# Shaping an antibody Fv against Escherichia coli YhhH

This site on YhhH, an uncharacterized Escherichia coli protein, posed a problem of mixed chemistry. Exposed glutamates and a terminal lysine bordered nonpolar strand surfaces and a loop with accessible backbone, so a binder had to cover greasy patches without leaving buried polar groups unpaired.

Target sequence: MSAEFMVICKKILFRNCVIVSLFVFTYNTWAQCNNNIKIMRKYESEGKYTVRNLVKNKAIALELAEIYVKNRYGQDAAEEEKPYEITELTTSWVVEGTIHSDQIAGGVFIIEIGKNDGRILNFGHGK

Starting Fv: VH: QVQLVQSGAEVKKPGASVKVSCKASGYISIYDSFNWMRQAPGQGLEWMGWIKVLRGRKTYADKFQGRVTFTLDTSISTAYMELSRLRSDDTAVYYCARDPEFYFSRDYEFIWGQGTLVTVSS VL: DVVMTQSPLSLPVTLGQPASISCRSSQSLVNKFGYNLLHWYLQKPGQSPQLLIYEASNRASGVPDRFSGSGSGTDFTLKISRVEAEDVGVYYCMQALYLPLTFGQGTKLEIK

This is the structural model for those sequences.
Amino acid sequence: MSAEFMVICKKILFRNCVIVSLFVFTYNTWAQCNNNIKIMRKYESEGKYTVRNLVKNKAIALELAEIYVKNRYGQDAAEEEKPYEITELTTSWVVEGTIHSDQIAGGVFIIEIGKNDGRILNFGHGK
Amino acid sequence: QVQLVQSGAEVKKPGASVKVSCKASGYISIYDSFNWMRQAPGQGLEWMGWIKVLRGRKTYADKFQGRVTFTLDTSISTAYMELSRLRSDDTAVYYCARDPEFYFSRDYEFIWGQGTLVTVSS
Amino acid sequence: DVVMTQSPLSLPVTLGQPASISCRSSQSLVNKFGYNLLHWYLQKPGQSPQLLIYEASNRASGVPDRFSGSGSGTDFTLKISRVEAEDVGVYYCMQALYLPLTFGQGTKLEIK
Repeated sequence: MSAEFMVICKKILFRNCVIVSLFVFTYNTWAQCNNNIKIMRKYESEGKYTVRNLVKNKAIALELAEIYVKNRYGQDAAEEEKPYEITELTTSWVVEGTIHSDQIAGGVFIIEIGKNDGRILNFGHGK
Repeated sequence: QVQLVQSGAEVKKPGASVKVSCKASGYISIYDSFNWMRQAPGQGLEWMGWIKVLRGRKTYADKFQGRVTFTLDTSISTAYMELSRLRSDDTAVYYCARDPEFYFSRDYEFIWGQGTLVTVSS
Repeated sequence: DVVMTQSPLSLPVTLGQPASISCRSSQSLVNKFGYNLLHWYLQKPGQSPQLLIYEASNRASGVPDRFSGSGSGTDFTLKISRVEAEDVGVYYCMQALYLPLTFGQGTKLEIK
């Protein structure tokens, strides 16, 4: 494989692989360039797998909130603070327990759940 | 650090209304509440109520129910307190304070505004 | 309403000496999670109040470690291990468990 051919392969790879474009082009011309592009895209795909829209509605968010609250604060608290209140934000759901006494300042759960993957963004209780 | 800047002092006649503003210098969290307190000259502190940023829920102390209104304008990070049918015993310094309603893994902060003197006299 | 009773109401102290302020509530301030919803504030002369201690015993950010809070249920204490000139002002306890939120009467700390 001559040095001149390697220089040509480098120029072709750089121009044709703009998006991922630092490969040295070898004697295996277009086939090697395309294979290197596929390898780069595979690594990007494997590193960027994401779950979207998993918590698509209020009903799912409320079920998740009850599960998380039961696990953290116990079944009695999860039942006592019903009915739950839910607020839709841009990328999340905020679920809050209900205070059943007009004399208590707070002390109910609040949880923020991501719409895409159900992850907990904030989880705690009021004073 | 969040700071709260309140509107300037006001002189009012009995029967009038006053509206005090409380502007936060930074981001308002949906998990915050704005408390309102007052302090009559030479007296202690009295809680008037709060407004929660999440859904704008209000709680008024019974003493002020029917005379006080809390509002929020989140677009300009400002809370408002309006007290109507003023009496001379409403003369006080009025304070707002930001309360992080829900305790998350951060340190608790309760930040007061500088106060607004409202004088009610004929 | 929950009554918050502070003692003493006037507290003259010699510089460098300890000070102690008592706060008693008419009802237990322990919430269902076991936290005491009792806070301490200092109002220095000509200033708005500032938080010193939250939930009975936690110092707020930037508060010197000479300030400490203790107590549970209905009886609470704020202590200053060595009083400095900048500690002058009125100290308030406040309960945050029951509506309406209520303050103690205040304790005026002065340098003797």

None of these binders was made or assayed, and all structures and outcomes were computed. Numbering runs sequentially along each chain rather than following an antibody scheme. Residues without a heavy-chain or light-chain label belong to the target, and the baseline is the best design so far.

## Mutant 1

Heavy-chain D32Y and F104G came with light-chain F33Y and Y35I. Heavy-chain Phe104 had covered Ile110 and Asn122 through Gly124, and both light-chain rings had touched His125. Against the baseline, predicted binding ranked about equal. Light-chain Tyr33 gained a hydrogen bond to the Gly107 backbone, perhaps offsetting packing lost by the smaller replacements.

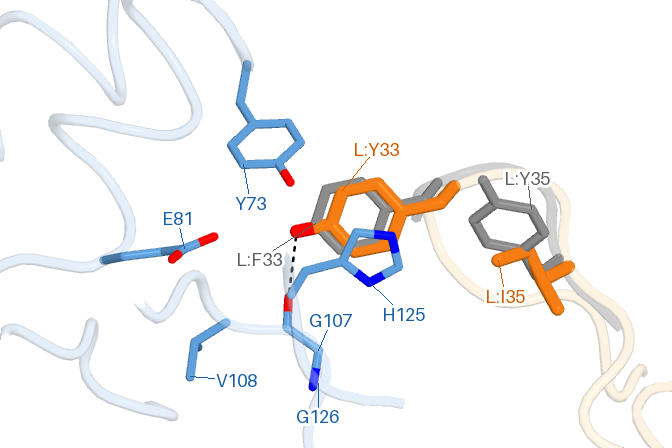
Light-chain F33Y and Y35I near Tyr73, Gly107 and His125, with old side chains gray, new ones orange and target residues blue. Only one of the repeated predictions is pictured each time, with dashes for its possible hydrogen bonds; only those that persist from model to model count as bonds in the text.

## Mutant 2

Heavy-chain I30M changed a residue grazing Leu89, and light-chain K32H replaced a lysine bonded to Glu81 and the Gly107 backbone. The pair was a predicted setback for binding. Methionine packed against Leu89, but histidine offered Glu81 a hydrogen bond instead of a salt bridge, suggesting that the charge mattered.

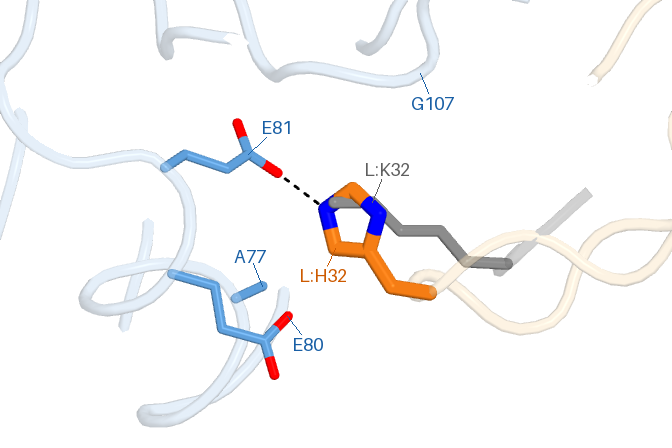
Light-chain K32H beside Ala77, Glu81 and Gly107.

## Mutant 3

Light-chain L37Y and Y98S replaced residues resting against Lys127 and Ile104, respectively. Their modelled influence on binding was neutral. The pose shifted, with tyrosine bonding to the Gly106 and Lys127 backbones and serine meeting Gln103. Losing the Glu81 salt bridge may have cancelled those gains.

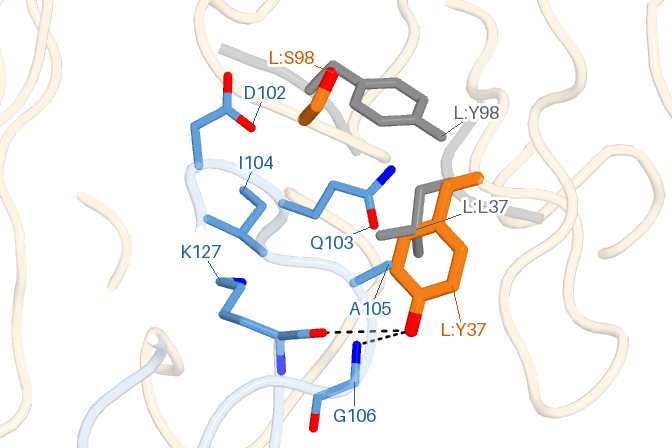
Light-chain L37Y and Y98S near Gln103 and Lys127, with the old binder overlaid on the new pose.

## Mutant 4

Heavy-chain R57K altered a salt-bridge partner of Glu85, while light-chain L99F altered a residue lying along Gln103 to Ala105. The predicted hold was probably looser. Phenylalanine preserved the loop contacts, but lysine hardly reached Glu85, making its shorter reach the likelier cause.

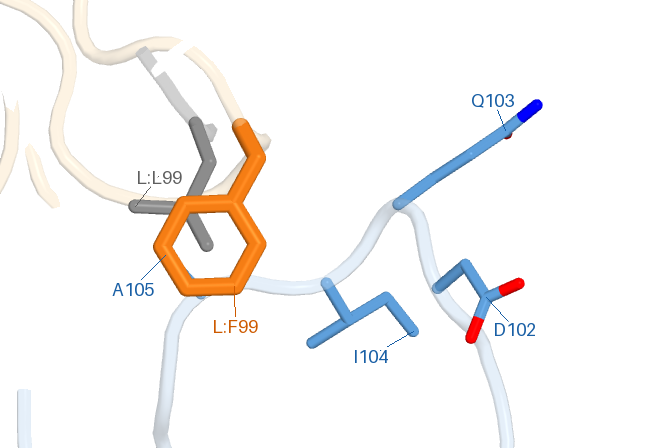
Light-chain L99F beside Gln103, Ile104 and Ala105.

## Mutant 5

Heavy-chain F104G joined light-chain N31E, Y35V and A96E. Only the two old aromatics had made firm contacts, around Ile110 and at His125. This mutant ranked below the baseline for predicted binding. Light-chain Glu96 formed a salt bridge with Lys127, but glycine and valine touched nothing steadily, and the lost packing plausibly outweighed it.

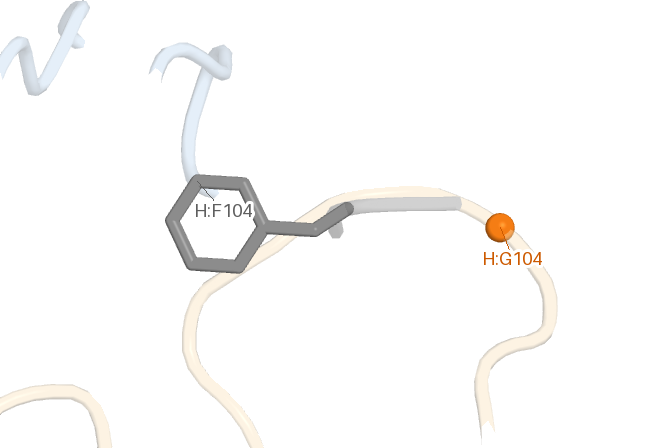
Heavy-chain F104G, with the old binder overlaid on the new pose and no target residue close enough to draw.

## Mutant 6

Heavy-chain R55N and F104L accompanied light-chain L97M and Y98Q. The arginine had engaged target Glu85, Thr87 and Glu96, while the others had met the Ile110 patch, Ala105 and Ile104. Together they set predicted binding back. Leucine and methionine retained most contacts and glutamine moved to Gln103, but asparagine lost both salt bridges, a likely cost beside acidic strands.

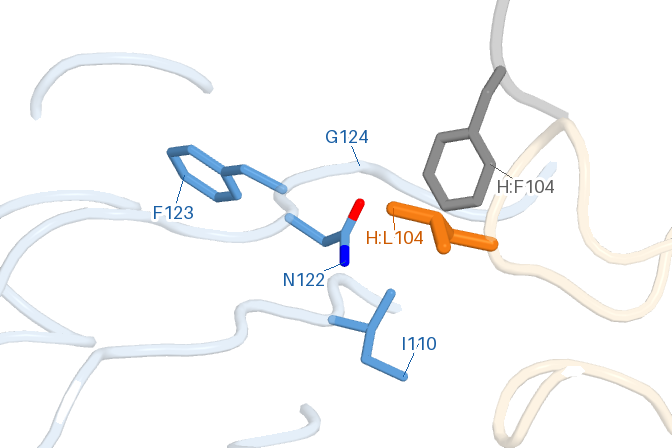
Heavy-chain F104L near Ile110 and Phe123, with the old binder overlaid on the new pose.

## Mutant 7

Heavy-chain D99Y and F104K replaced a salt-bridge partner of Lys127 and the ring over Ile110. The computed effect on binding was neutral. Neither newcomer made steady contact, though light-chain Tyr35 and Glu55 now leaned against Lys127 and may have compensated.

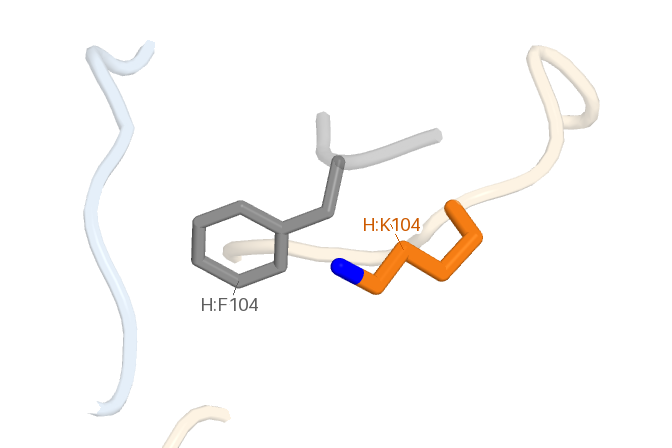
Heavy-chain F104K, with the old binder overlaid on the new pose and no target residue within drawing range.

## Mutant 8

Heavy-chain Y31H and F104V changed two rings that shared Ile110 and Asn122; the tyrosine had also hydrogen-bonded to Glu112. The modelled grip loosened. Histidine only brushed the surface and valine lost contact, suggesting that this patch tolerated losing both large aromatics poorly.

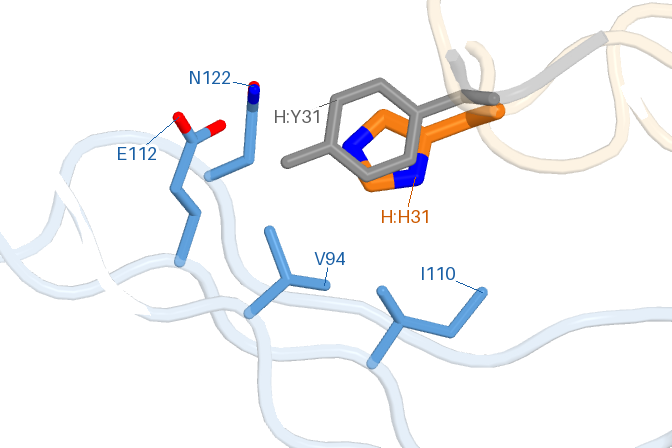
Heavy-chain Y31H near Ile110, Glu112 and Asn122.

## Mutant 9

Heavy-chain Y31N and F104T replaced the same rings over Ile110 with small polar groups. Predicted binding ranked lower than the baseline. Asparagine hydrogen-bonded to Asn122, but threonine found no steady partner, again pointing to insufficient nonpolar coverage.

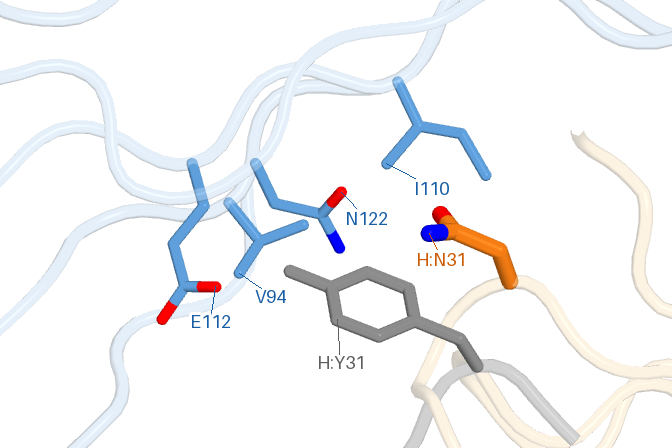
Heavy-chain Y31N near Val94, Ile110 and Asn122.

## Mutant 10

Heavy-chain E101Y and light-chain A96L changed residues that had only grazed the target, the former at Gly126 and Lys127, the latter at Ala105. The pair was a slight predicted improvement and became the baseline. Both replacements still made only glancing contacts, which did not explain the gain.

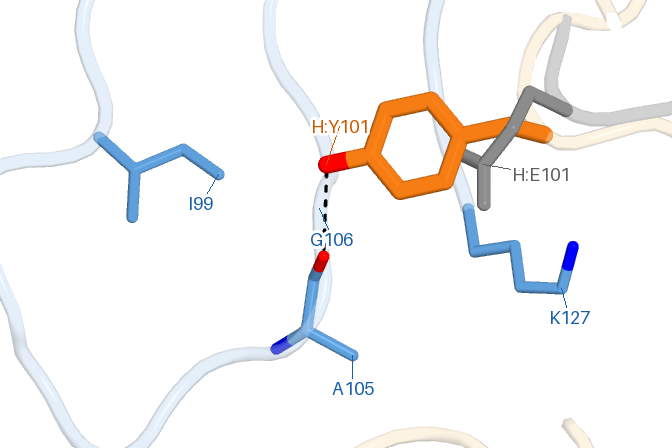
Heavy-chain E101Y near Ala105, Gly106 and Lys127.

## Mutant 11

Heavy-chain R55H and light-chain K32Y replaced cations paired with Glu85 and Glu81, respectively. They strongly disfavored binding in the model. Both rings merely skimmed the target, and both salt bridges vanished. Losing charge pairing at two acidic patches probably explained the drop, although neither edit was isolated.

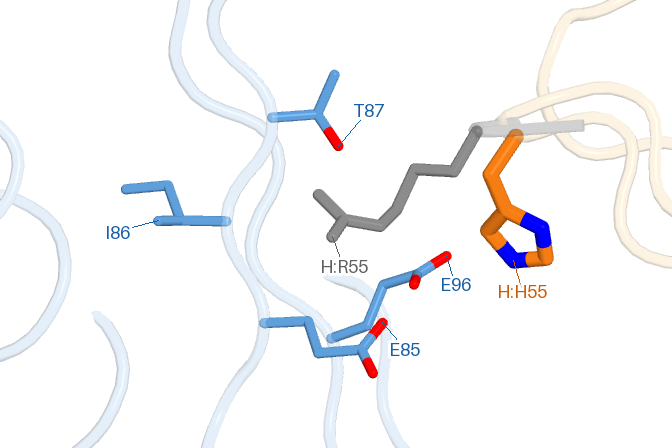
Heavy-chain R55H near target Glu85, Thr87 and Glu96.

## Mutant 12

Heavy-chain Y101M changed a ring grazing Gly126 and Lys127, and light-chain L99F changed the leucine along Gln103 to Ala105. The predicted hold stayed about as it was. Methionine remained peripheral, while phenylalanine kept the backbone bond to Gln103 and most packing, apparently an even exchange.

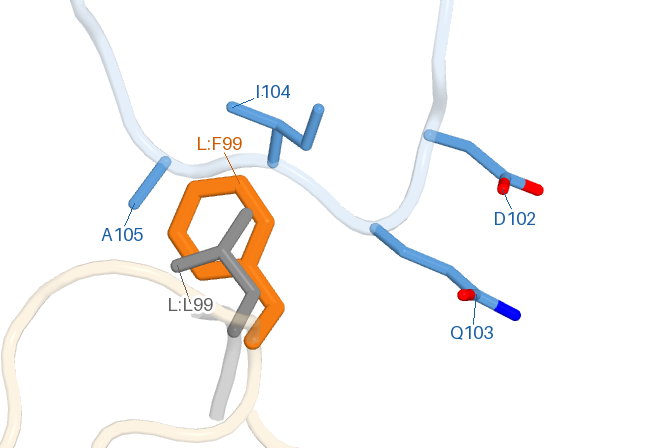
Light-chain L99F along Asp102 to Ala105.

## Mutant 13

Light-chain L96V and L97R replaced one leucine brushing Ala105 and Lys127 and another bonded to the Ala105 backbone. Computed binding ranked level with the baseline. Valine stayed marginal and arginine kept the bond, presumably because a link between backbones depends little on the side chain.

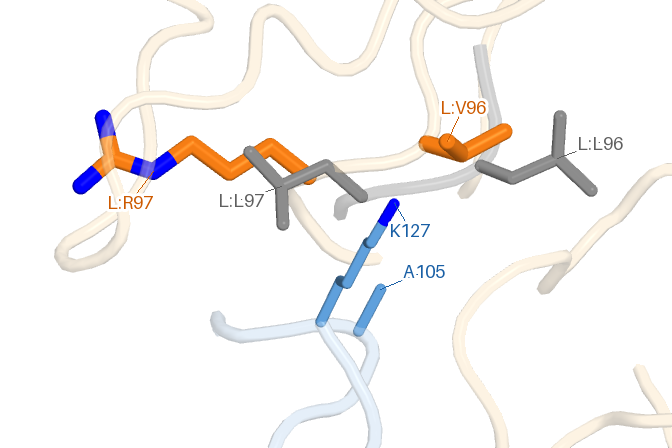
Light-chain L96V and L97R near Ala105 and Lys127.

## Mutant 14

Heavy-chain S33V changed a residue without steady contacts, and light-chain L96E changed the leucine brushing Lys127. They improved predicted binding and were carried forward. Glutamate formed a salt bridge with Lys127, and heavy-chain Tyr101 settled against Ala105, Gly126 and Lys127. Better enclosure of the lysine likely helped, though valine may have contributed indirectly.

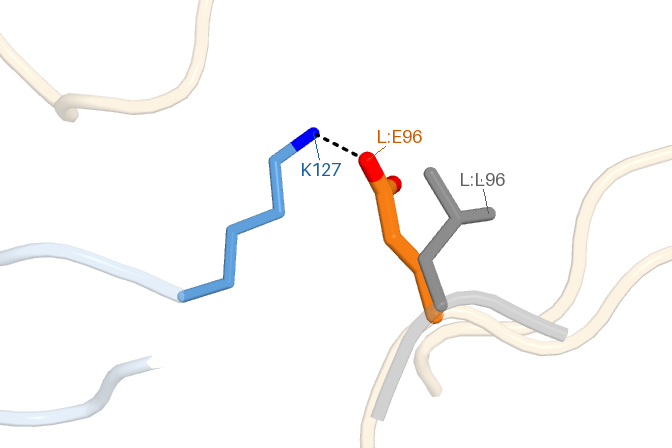
Light-chain L96E beside Lys127.

## Mutant 15

Heavy-chain Y31N replaced the tyrosine on Ile110, Glu112 and Asn122, while light-chain N31Y replaced an asparagine bonded to the Lys127 backbone. Their predicted influence on binding was neutral. The new tyrosine packed into the target loop and bonded to the Gly106 and Gly107 backbones, possibly balancing the heavy-chain loss.

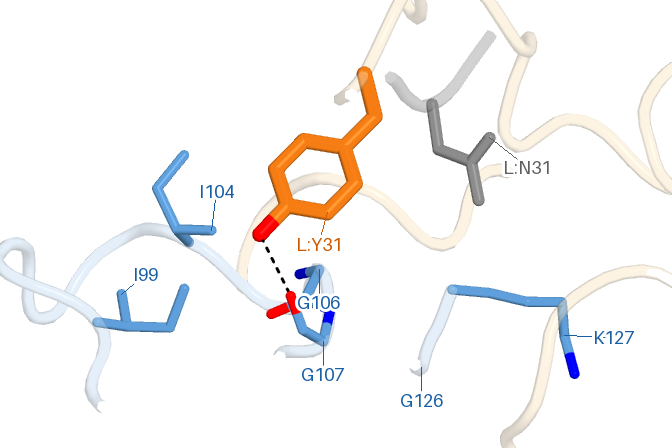
Light-chain N31Y near Ile104, Gly106, Gly107 and Lys127.

## Mutant 16

Heavy-chain Y101M and light-chain E96M replaced two residues pressed against Lys127, one through a salt bridge. The modelled hold was essentially unchanged. Heavy-chain Met101 moved onto target Glu96 and Ile110, while light-chain Met96 still touched Lys127, so packing may have substituted for the charge pair.

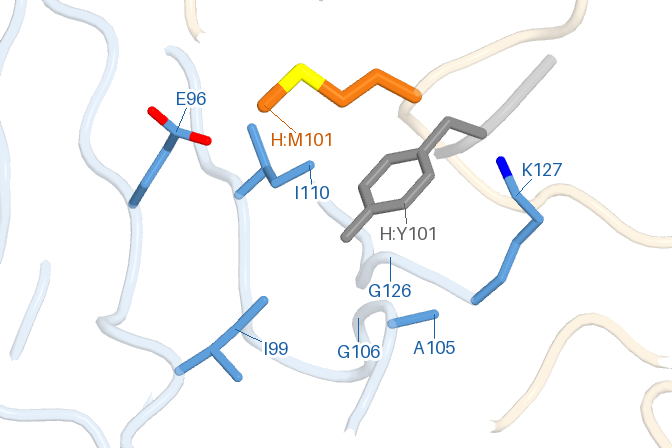
Heavy-chain Y101M near target Glu96, Ile110 and Lys127.

## Mutant 17

Heavy-chain F104G and light-chain L97R changed the ring over Ile110 and the backbone partner of Ala105. Predicted binding ranked alongside the baseline. Glycine lost contact, arginine kept the backbone bond, and heavy-chain Lys52 reached Lys127. That ring seemed dispensable in this setting.

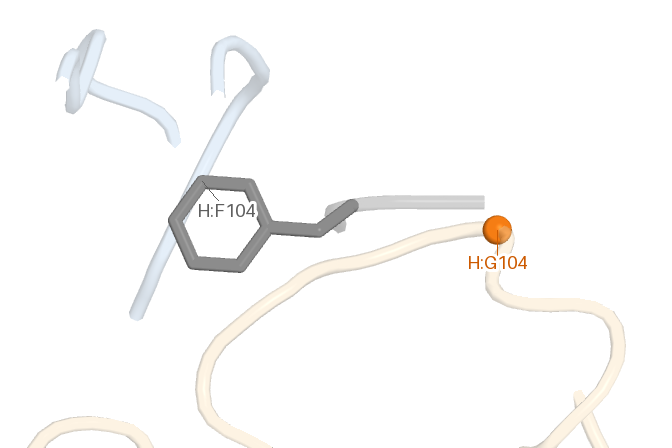
Heavy-chain F104G, with the old binder overlaid on the new pose and no target residue near enough to show.

## Mutant 18

Heavy-chain Y101M joined light-chain N31E, F33Y and L99F. The first two positions had engaged Lys127, the third Tyr73, Gly107 and His125, and the fourth Gln103 to Ala105. The set slightly improved predicted binding and became the baseline. Methionine packed against Ile110 and bonded to Lys127 backbone to backbone, while the new tyrosine hydrogen-bonded to Glu81. Either could have helped, but no edit earned sole credit.

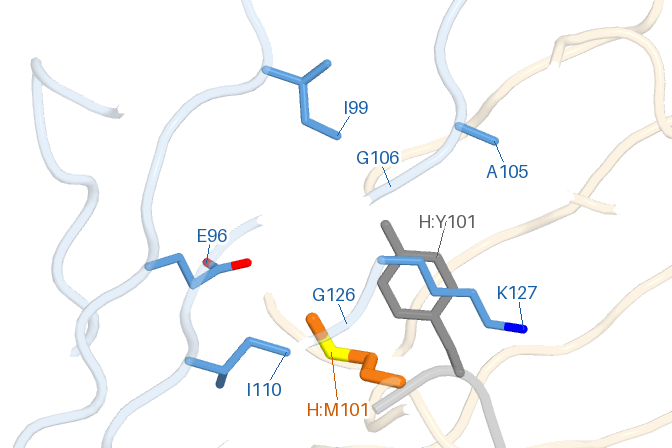
Heavy-chain Y101M among Ala105, Ile110 and Lys127.

## Mutant 19

Heavy-chain F102M and R106E accompanied light-chain E31N and Y35D. The phenylalanine had covered Ile110, Asn122 and Gly124, and the tyrosine His125; the others had made little contact. The combination disfavored modelled binding. Asparagine regained its Lys127 backbone bond, but methionine lost Asn122 and aspartate left His125, so reduced aromatic packing was a plausible cause.

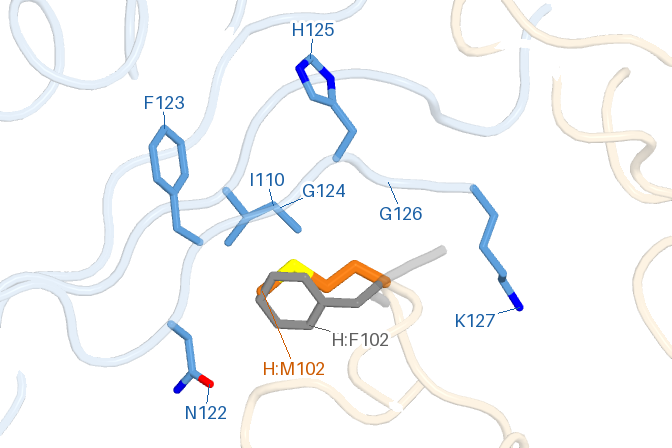
Heavy-chain F102M near Ile110, Asn122 and Gly124.

## What the predictions favored

The best design was mutant 18, whose predicted binding ranked far above the start. It carried heavy-chain S33V and E101M with light-chain N31E, F33Y, A96E and L99F.

Final Fv: VH: QVQLVQSGAEVKKPGASVKVSCKASGYISIYDVFNWMRQAPGQGLEWMGWIKVLRGRKTYADKFQGRVTFTLDTSISTAYMELSRLRSDDTAVYYCARDPMFYFSRDYEFIWGQGTLVTVSS VL: DVVMTQSPLSLPVTLGQPASISCRSSQSLVEKYGYNLLHWYLQKPGQSPQLLIYEASNRASGVPDRFSGSGSGTDFTLKISRVEAEDVGVYYCMQELYFPLTFGQGTKLEIK

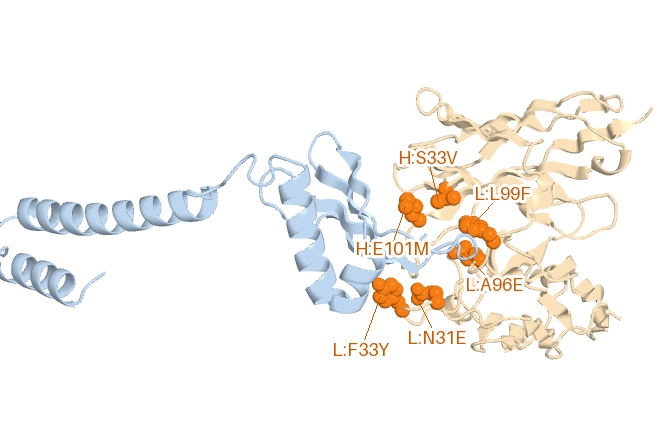
The final complex, with the target pale blue, the binder pale orange and side chains changed from the start as orange spheres.

The predictions favored long cations facing the glutamates: heavy-chain Arg55 and Arg57 at Glu85, and light-chain Lys32 at Glu81. They also favored surrounding Lys127, here with heavy-chain Val33, Trp50 and Asp99 plus light-chain Glu96, although each acid proved replaceable in one combination.

Nonpolar surfaces suited bulky partners. Heavy-chain Met101 and Phe102 covered Ile110, heavy-chain Tyr31 and Leu54 covered Val94, and heavy-chain Tyr103 joined light-chain Tyr33 and Tyr35 around His125. Light-chain positions 97 and 99 held the target loop through backbone bonds and allowed more side-chain freedom.

The predictions argued against replacing those cations, shrinking heavy-chain Tyr31 and Phe104 together, or withdrawing light-chain position 35 entirely from His125, with the caveat that each warning came from combined edits.